# Mutating a minibinder against a cation transporter

A methionine, with its long, flexible, sulfur-bearing side chain, sits on one strand of the target, a cation transporter from Gammaproteobacteria. The sequence used here may cover just one domain of that protein. The binder is a 66-residue miniprotein of three helices, preceded by a loop rich in proline and glycine. Every structure below is computed rather than measured, as is every gain or loss in binding.

Target sequence: MNEINLEQVRAAMFTDPGVKAVDDLRLVPAKEHGRAIAATITVAAPSVDLDLVHAVTARVLADQFGIDQVMLCFNDPGPVPPPPTAAPLKKL

Starting binder: PSFPGGPPSNEVIALLFELRDAVERGDDREVERVARRIYRRLGGSAEARRFLAQMIARLRRARRAR

Backbone model:
Amino acid sequence: MNEINLEQVRAAMFTDPGVKAVDDLRLVPAKEHGRAIAATITVAAPSVDLDLVHAVTARVLADQFGIDQVMLCFNDPGPVPPPPTAAPLKKL
Amino acid sequence: PSFPGGPPSNEVIALLFELRDAVERGDDREVERVARRIYRRLGGSAEARRFLAQMIARLRRARRAR
């Protein structure tokens, strides 16, 4: 039950048809949160709902592998700058 | 097309989880503080800033959907 096969995890992530590619899949130390994974996702089209992909993927991985936390980073380079209300960063 | 500065390090991923936790608490000062740390780790570019703005927006939408 507690052996996580990353090849199987990767295959399960393609259950969502919005996922075109999965890169940099890895188990991540999640401190006190059990098992966590991180991956970089390439979506199949600009219209793909990233929030839904995350929600579906997190459910699938929790149900099939007991993975508690999922951090997805998306390669979609966004065709439009985010609105200023998306928490603009001050100069660093 | 890839992440700003290449694949995120385990340290960046840990900071992203911290960012999510701060968003979940509604702690806007902590969100800014952690985002600034991630921004620097990603190279301090316009690309990094855009990524963080989009990530924060996504995390805030996820919080509201619960």

Each variant is made from, and compared with, the baseline, meaning the best design so far. All mutations are in the binder. The model cannot place the starting binder on the target with confidence, so its residues have no dependable contacts to begin with.

## 1. Pro7 to Lys, Pro8 to Asn

Q: Two adjacent prolines stiffen the binder's opening loop. What happens when they become lysine and asparagine?

A: The variant is less likely to bind, by the model, and its position remains uncertain. Proline restricts the backbone, so losing both may leave the loop more costly to order.

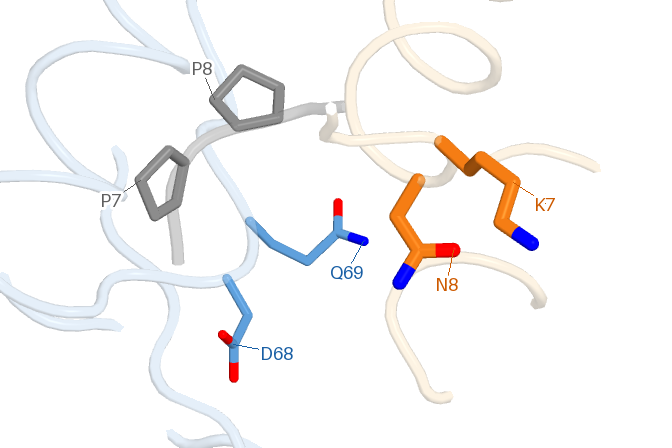
Pro7 to Lys and Pro8 to Asn near target Asp68 and Gln69, with the designs superimposed and, as in all close-ups, old side chains gray, new ones orange and target residues blue. The close-ups each come from a single predicted structure, whose polar contacts are dashed; the text goes by what most predictions agree on, which may be fewer bonds.

## 2. Ser9 to Asn, Arg49 to Asp

Q: Ser9 lies just before helix 1, and Arg49 is in helix 3. How does the binder fare with asparagine and aspartate there?

A: Predicted binding becomes less likely, and no reliable interface appears. Aspartate reverses a charge and suits helices poorly, but its effect cannot be separated from the asparagine's.

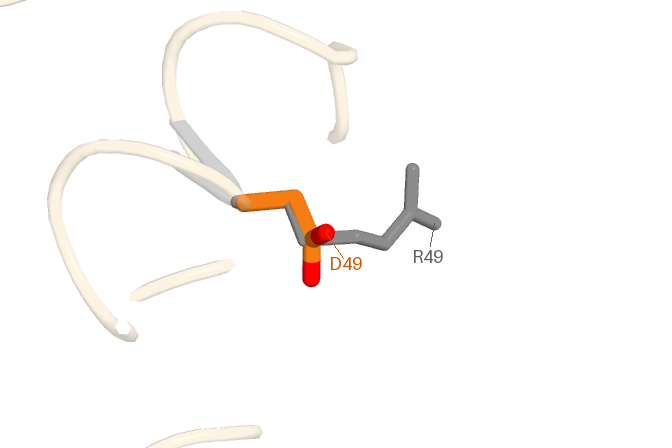
Arg49 to Asp with the designs superimposed and no target residue close enough to draw.

## 3. Ile13 to Ala, Ala53 to Arg

Q: What follows from trimming Ile13 in helix 1 to alanine while enlarging Ala53 in helix 3 to arginine?

A: The model rates binding as less likely and still cannot settle on a placement. Removing isoleucine may take away nonpolar surface that an interface could use.

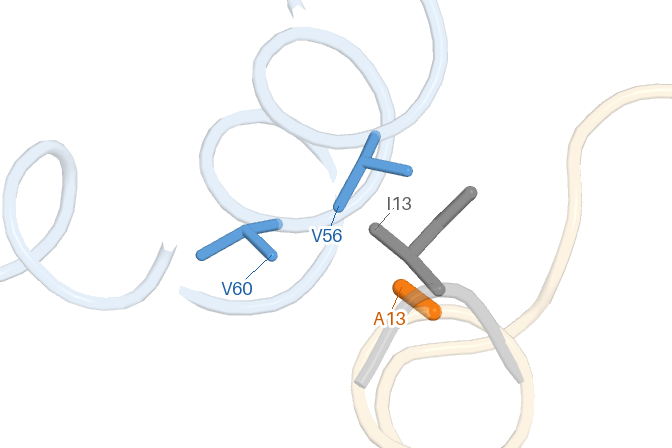
Ile13 to Ala near target Val56 and Val60, with the designs superimposed.

## 4. Glu18 to Asn, Glu32 to Arg

Q: Glu18 in helix 1 becomes asparagine, and Glu32 in helix 2 becomes arginine. What does this shift toward positive charge do?

A: It lowers the modelled likelihood of binding. The variant has no trustworthy contacts to explain why.

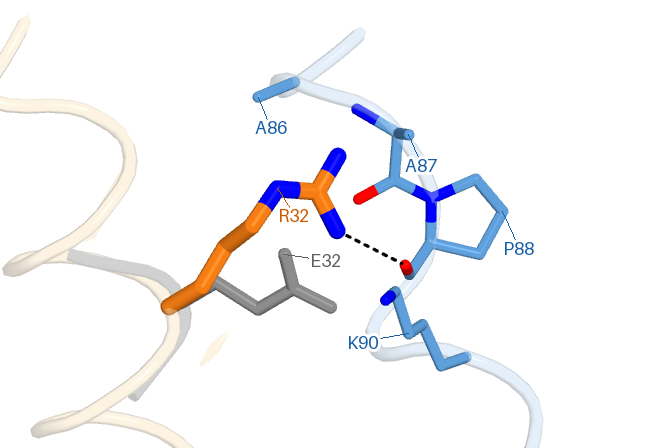
Glu32 to Arg near target Ala86, Ala87, Pro88 and Lys90.

## 5. Glu18 to Val, Leu52 to Arg

Q: Suppose Glu18 becomes a nonpolar valine, while Leu52 in helix 3 becomes a charged arginine. Which way does the prediction move?

A: Binding is predicted to be less likely, and the docking stays unresolved. If Leu52 helps hold the helices together, a charge there could disturb the fold.

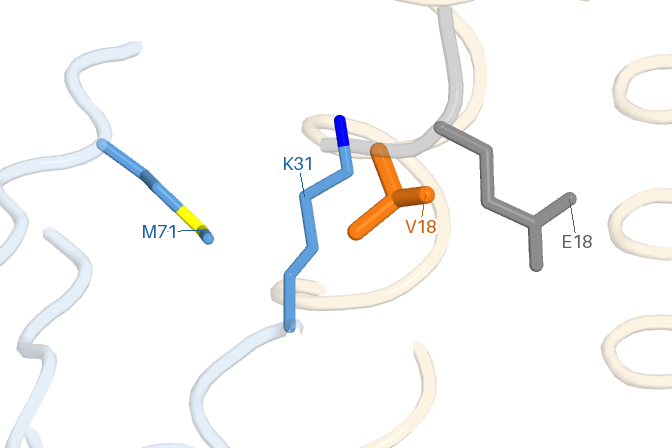
Glu18 to Val near target Lys31 and Met71.

## 6. Arg36 to Leu, Ile56 to Val

Q: Leucine replaces Arg36 in helix 2, and the smaller valine replaces Ile56 in helix 3. What is the result?

A: By the model, this variant is less likely to bind. Its location on the target is too uncertain to suggest a cause.

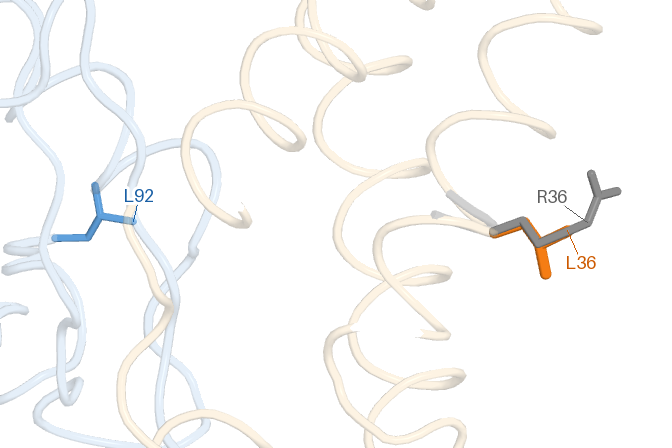
Arg36 to Leu near target Leu92.

## 7. Phe3 to Val, Asn10 to Gln

Q: Phe3 in the opening loop trades its ring for valine, and Asn10 in helix 1 lengthens to glutamine. How do these mutations compare with the baseline?

A: The predicted chance of binding falls, with no clear binding mode. A smaller side chain at position 3 is evidently not enough in this combination.

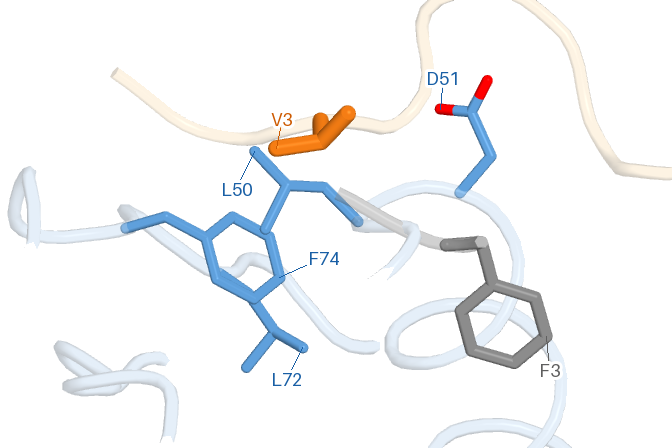
Phe3 to Val near target Leu50, Asp51, Leu72 and Phe74, with the designs superimposed.

## 8. Tyr39 to Phe, Arg49 to Glu

Q: What if Tyr39 in helix 2 sheds its hydroxyl to become phenylalanine, and Arg49 becomes glutamate?

A: The model again finds binding less likely and offers no firm placement. Both acids tried at position 49 accompany a decline, though each comes with another mutation.

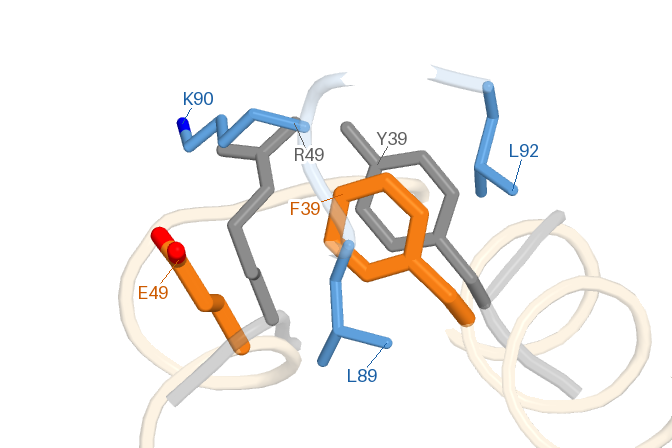
Arg49 to Glu and Tyr39 to Phe near target Leu89, Lys90 and Leu92.

## 9. Glu32 to Val

Q: What does valine alone do in place of Glu32 in helix 2?

A: It makes predicted binding less likely, and no dependable contacts emerge. Both valine here and arginine in variant 4 remove a negative charge, which the binder may be better off keeping.

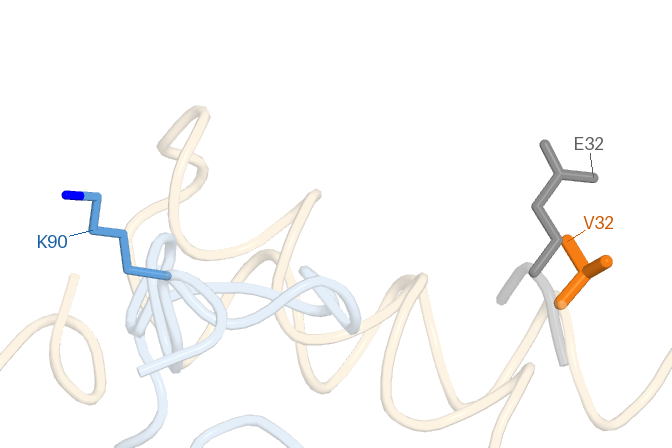
Glu32 to Val near target Lys90.

## 10. Phe3 to Tyr, Arg58 to Gln

Q: Phe3 gains a hydroxyl as tyrosine, and Arg58 in helix 3 loses its charge as glutamine. How does the model respond?

A: It judges the variant less likely to bind. With the complex still poorly defined, neither mutation can be singled out.

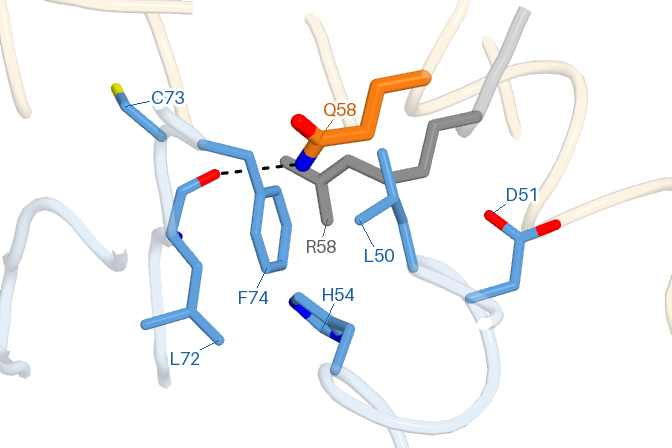
Arg58 to Gln near target Leu50, Asp51, His54, Leu72, Cys73 and Phe74.

## 11. Phe3 to Pro, Arg20 to Glu

Q: Phe3 becomes proline, and Arg20 in helix 1 becomes glutamate. Neither old residue has an established contact. What happens?

A: The variant is more likely to bind, by the model, which now places it confidently. Pro3 rests against the target's Cys73, and Glu20 just grazes its Met71.

Proline may hold the loop in a shape that fits the target's strand, which valine and tyrosine would not do. Glutamate may also help by reducing the binder's positive charge. The credit belongs to the pair, and both mutations enter the baseline.

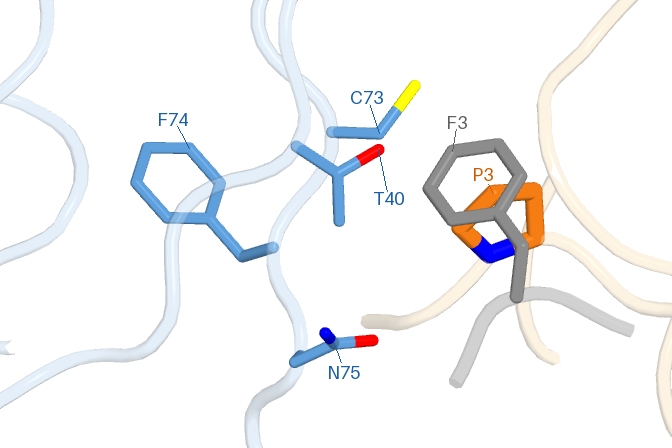
Phe3 to Pro near target Thr40, Cys73, Phe74 and Asn75.

## 12. Pro1 to Ser, Ser2 to Ala

Q: At the binder's tip, Pro1 brushes the target's Asp76, and Ser2 lies against its Asn75. What comes of changing them to serine and alanine?

A: Predicted affinity increases. Both new residues make backbone-to-backbone hydrogen bonds with the target's Phe74, and Ala2 keeps the contact with Asn75. The tip seems to pair with the target's strand, perhaps because replacing proline frees the backbone to line up. Both mutations are carried forward.

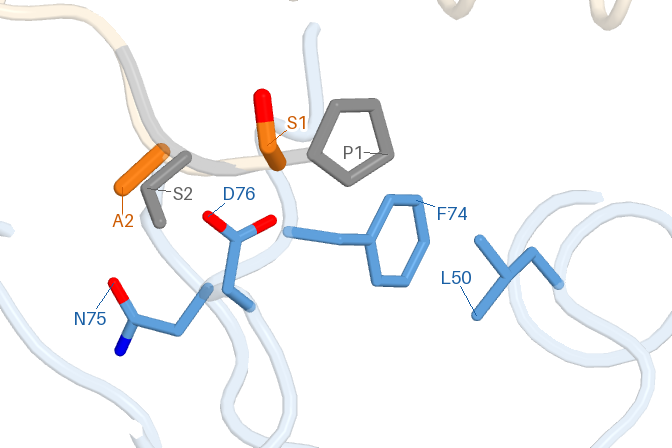
Pro1 to Ser and Ser2 to Ala near target Leu50, Phe74, Asn75 and Asp76.

## 13. Phe17 to Thr, Arg61 to Tyr

Q: Phe17 in helix 1 covers the target's Ala36, Gln69, Val70 and Met71. Arg61 in helix 3 presses against the target's Asp51 and forms a salt bridge with it. What do threonine and tyrosine do in their places?

A: The variant is far less likely to bind, by the model, and loses its defined position. Threonine is probably too small and polar to cover the strands as a phenyl ring does, and tyrosine cannot form a salt bridge. Either loss, or both, could be responsible.

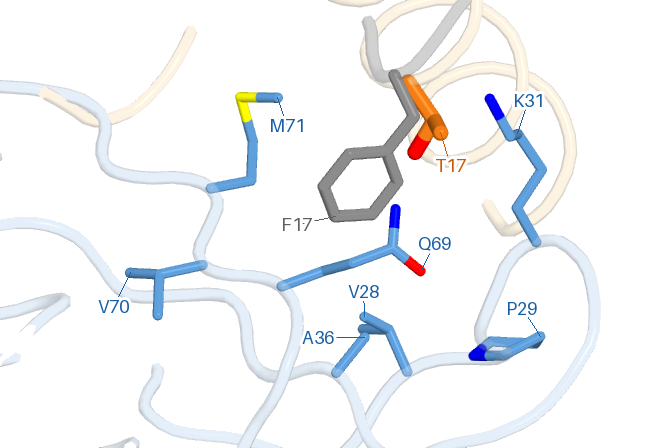
Phe17 to Thr near target Lys31, Ala36, Gln69, Val70 and Met71, with the designs superimposed.

## 14. Leu16 to Gln, Arg58 to Phe

Q: Leu16 in helix 1 leans on the target's Met71. Arg58 hydrogen-bonds to the backbone of the target's Leu72 and lies against its Phe74. How do glutamine at 16 and phenylalanine at 58 fare?

A: The modelled likelihood of binding drops sharply, and the complex is no longer reliably predicted. Glutamine puts a polar amide where leucine offered methionine a greasy partner. Phenylalanine has no side-chain donor to replace arginine's hydrogen bond. Both are plausible causes.

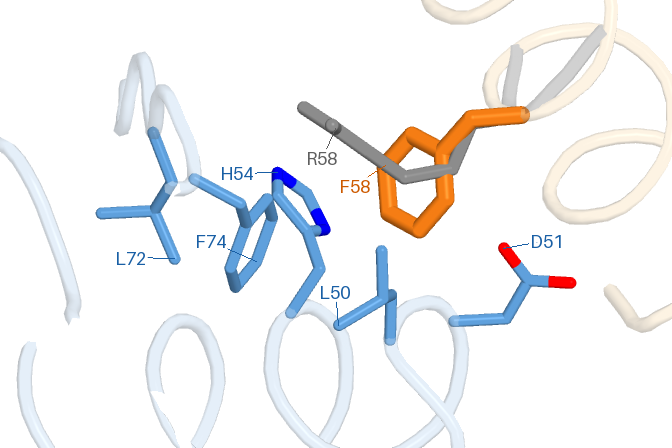
Arg58 to Phe near target Leu50, Asp51, His54, Leu72 and Phe74, with the designs superimposed.

## 15. Ile13 to Glu

Q: Ile13 in helix 1 nestles against the target's Val28 and Ala38. What is the effect of glutamate here?

A: Binding becomes far less likely by the model, which can no longer dock the binder with confidence. This time a single mutation is responsible. Burying a carboxylate against valine and alanine would strip away its water without supplying a polar partner. The position appears to need nonpolar bulk, consistent with the decline of variant 3, which carries alanine there.

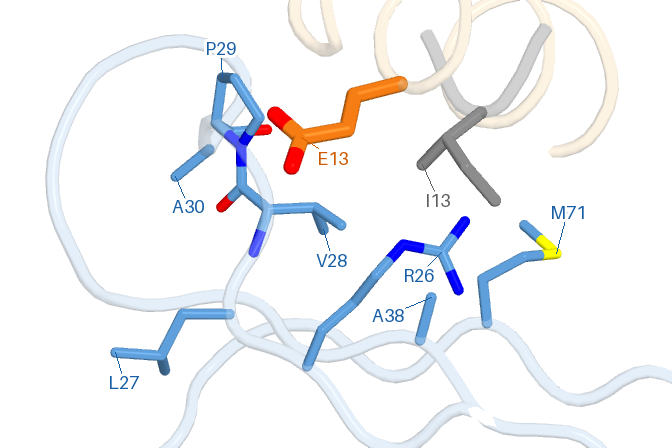
Ile13 to Glu near target Arg26, Val28, Pro29, Ala38 and Met71, with the designs superimposed.

## 16. Asn10 to Ile, Arg61 to Gly

Q: Asn10 sits against the target's Pro29, while Arg61 holds its salt bridge to the target's Asp51. What happens with isoleucine at 10 and glycine at 61?

A: Predicted affinity decreases. Ile10 reaches the target's Val28 as well as Pro29, but Gly61 only skims Asp51. The binder's Ala62 now meets Asp51 and makes a backbone hydrogen bond to it. These new contacts apparently do not repay the lost salt bridge, and glycine may also loosen the helix. Isoleucine's own effect remains unknown.

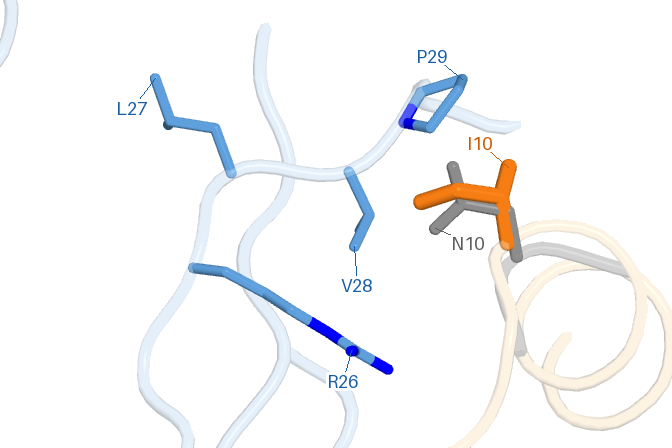
Asn10 to Ile near target Arg26, Leu27, Val28 and Pro29.

## 17. Leu59 to Phe

Q: Leu59 in helix 3 makes no consistent contact with the target. What changes when it becomes phenylalanine?

A: Predicted affinity increases greatly. Phe59 reaches the target's Met71, which helix 1 also contacts. The larger ring probably fills space that leucine leaves open, and aromatic rings interact favorably with methionine's polarizable sulfur. The gain belongs to this mutation alone, and it joins the baseline.

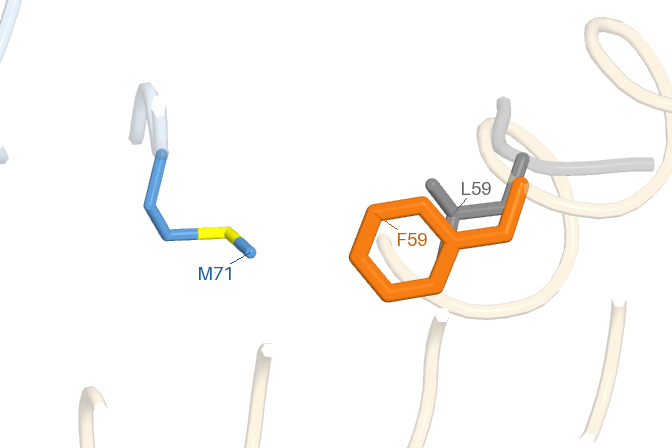
Leu59 to Phe beside target Met71.

## 18. Ser1 to Met, Glu20 to Lys

Q: In the current baseline, Ser1 only brushes the target's Phe74, and Glu20 only grazes its Met71. What follows when they become methionine and lysine?

A: There is a large decrease in predicted affinity. Met1 forms a backbone-to-backbone hydrogen bond with Phe74, and Lys20 still grazes Met71, so the direct contacts do not explain it. However, the neighboring binder residue Asp21 loses its salt bridge to the target's Lys31.

A positive charge at position 20 may repel Lys31 or compete for Asp21. That would fit the improvement when glutamate replaces arginine in variant 11, although position 20 is never mutated alone.

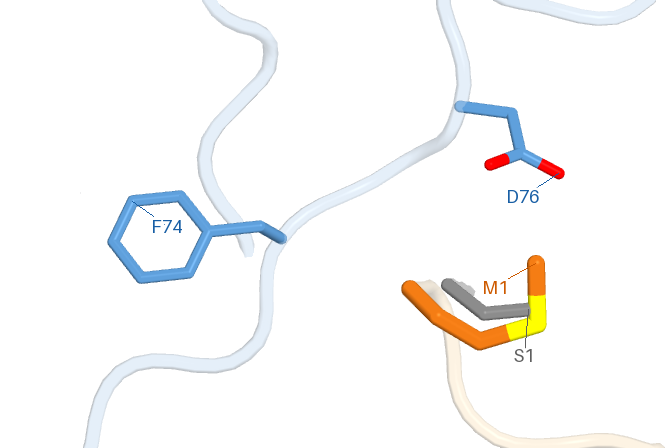
Ser1 to Met near target Phe74 and Asp76.

## The best design

Variant 17 is the best overall. It carries Pro1 to Ser, Ser2 to Ala, Phe3 to Pro, Arg20 to Glu and Leu59 to Phe. By the model, it is far more likely to bind than the starting design, and its interface is predicted with confidence.

Final binder: SAPPGGPPSNEVIALLFELEDAVERGDDREVERVARRIYRRLGGSAEARRFLAQMIARFRRARRAR

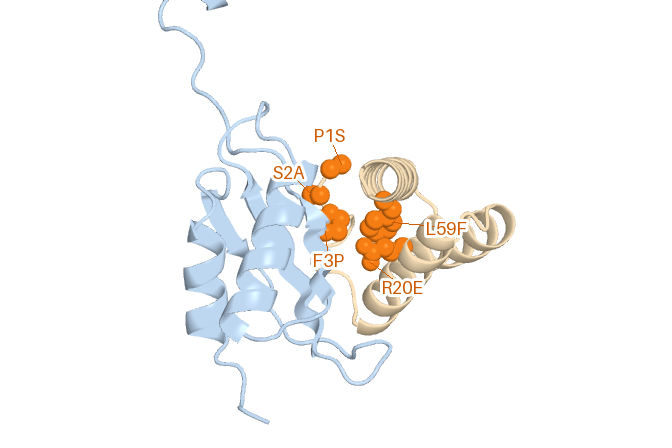
The whole final complex, with the target pale blue, the binder pale orange and side chains that differ from the start as orange spheres.

## What this target wants from a binder

The predictions favor nonpolar side chains gathered around the target's Met71. The binder's Ile13, Leu16, Phe17 and Phe59 all touch it, with Ile13 extending to the target's Val28 and Ala38, and Phe17 to its Ala36, Gln69 and Val70. The clearest evidence supports a nonpolar residue at 13 and an aromatic ring at 59. Support for Leu16 and Phe17 comes from paired mutations.

Farther along the same strand, the model favors backbone pairing and close packing. The binder's Ala2 hydrogen-bonds to the backbone of the target's Phe74 and touches Asn75, while the binder's Pro3 and Phe51 meet Cys73. Elsewhere in the opening loop, Pro7 rests on the target's Asp24, and Pro8 makes a backbone hydrogen bond to its Arg26.

Charged side chains appear to serve best where they have specific partners. The binder's Arg58 bonds to the backbone of the target's Leu72 and lies against Phe74. Its Arg61 pairs with the target's Asp51, and its Asp21 with the target's Lys31.

Above all, the predictions argue against a buried acid at binder position 13. More tentatively, they disfavor polar replacements at 16 and 17, losing arginine at 58 or 61, and a positive charge at 20.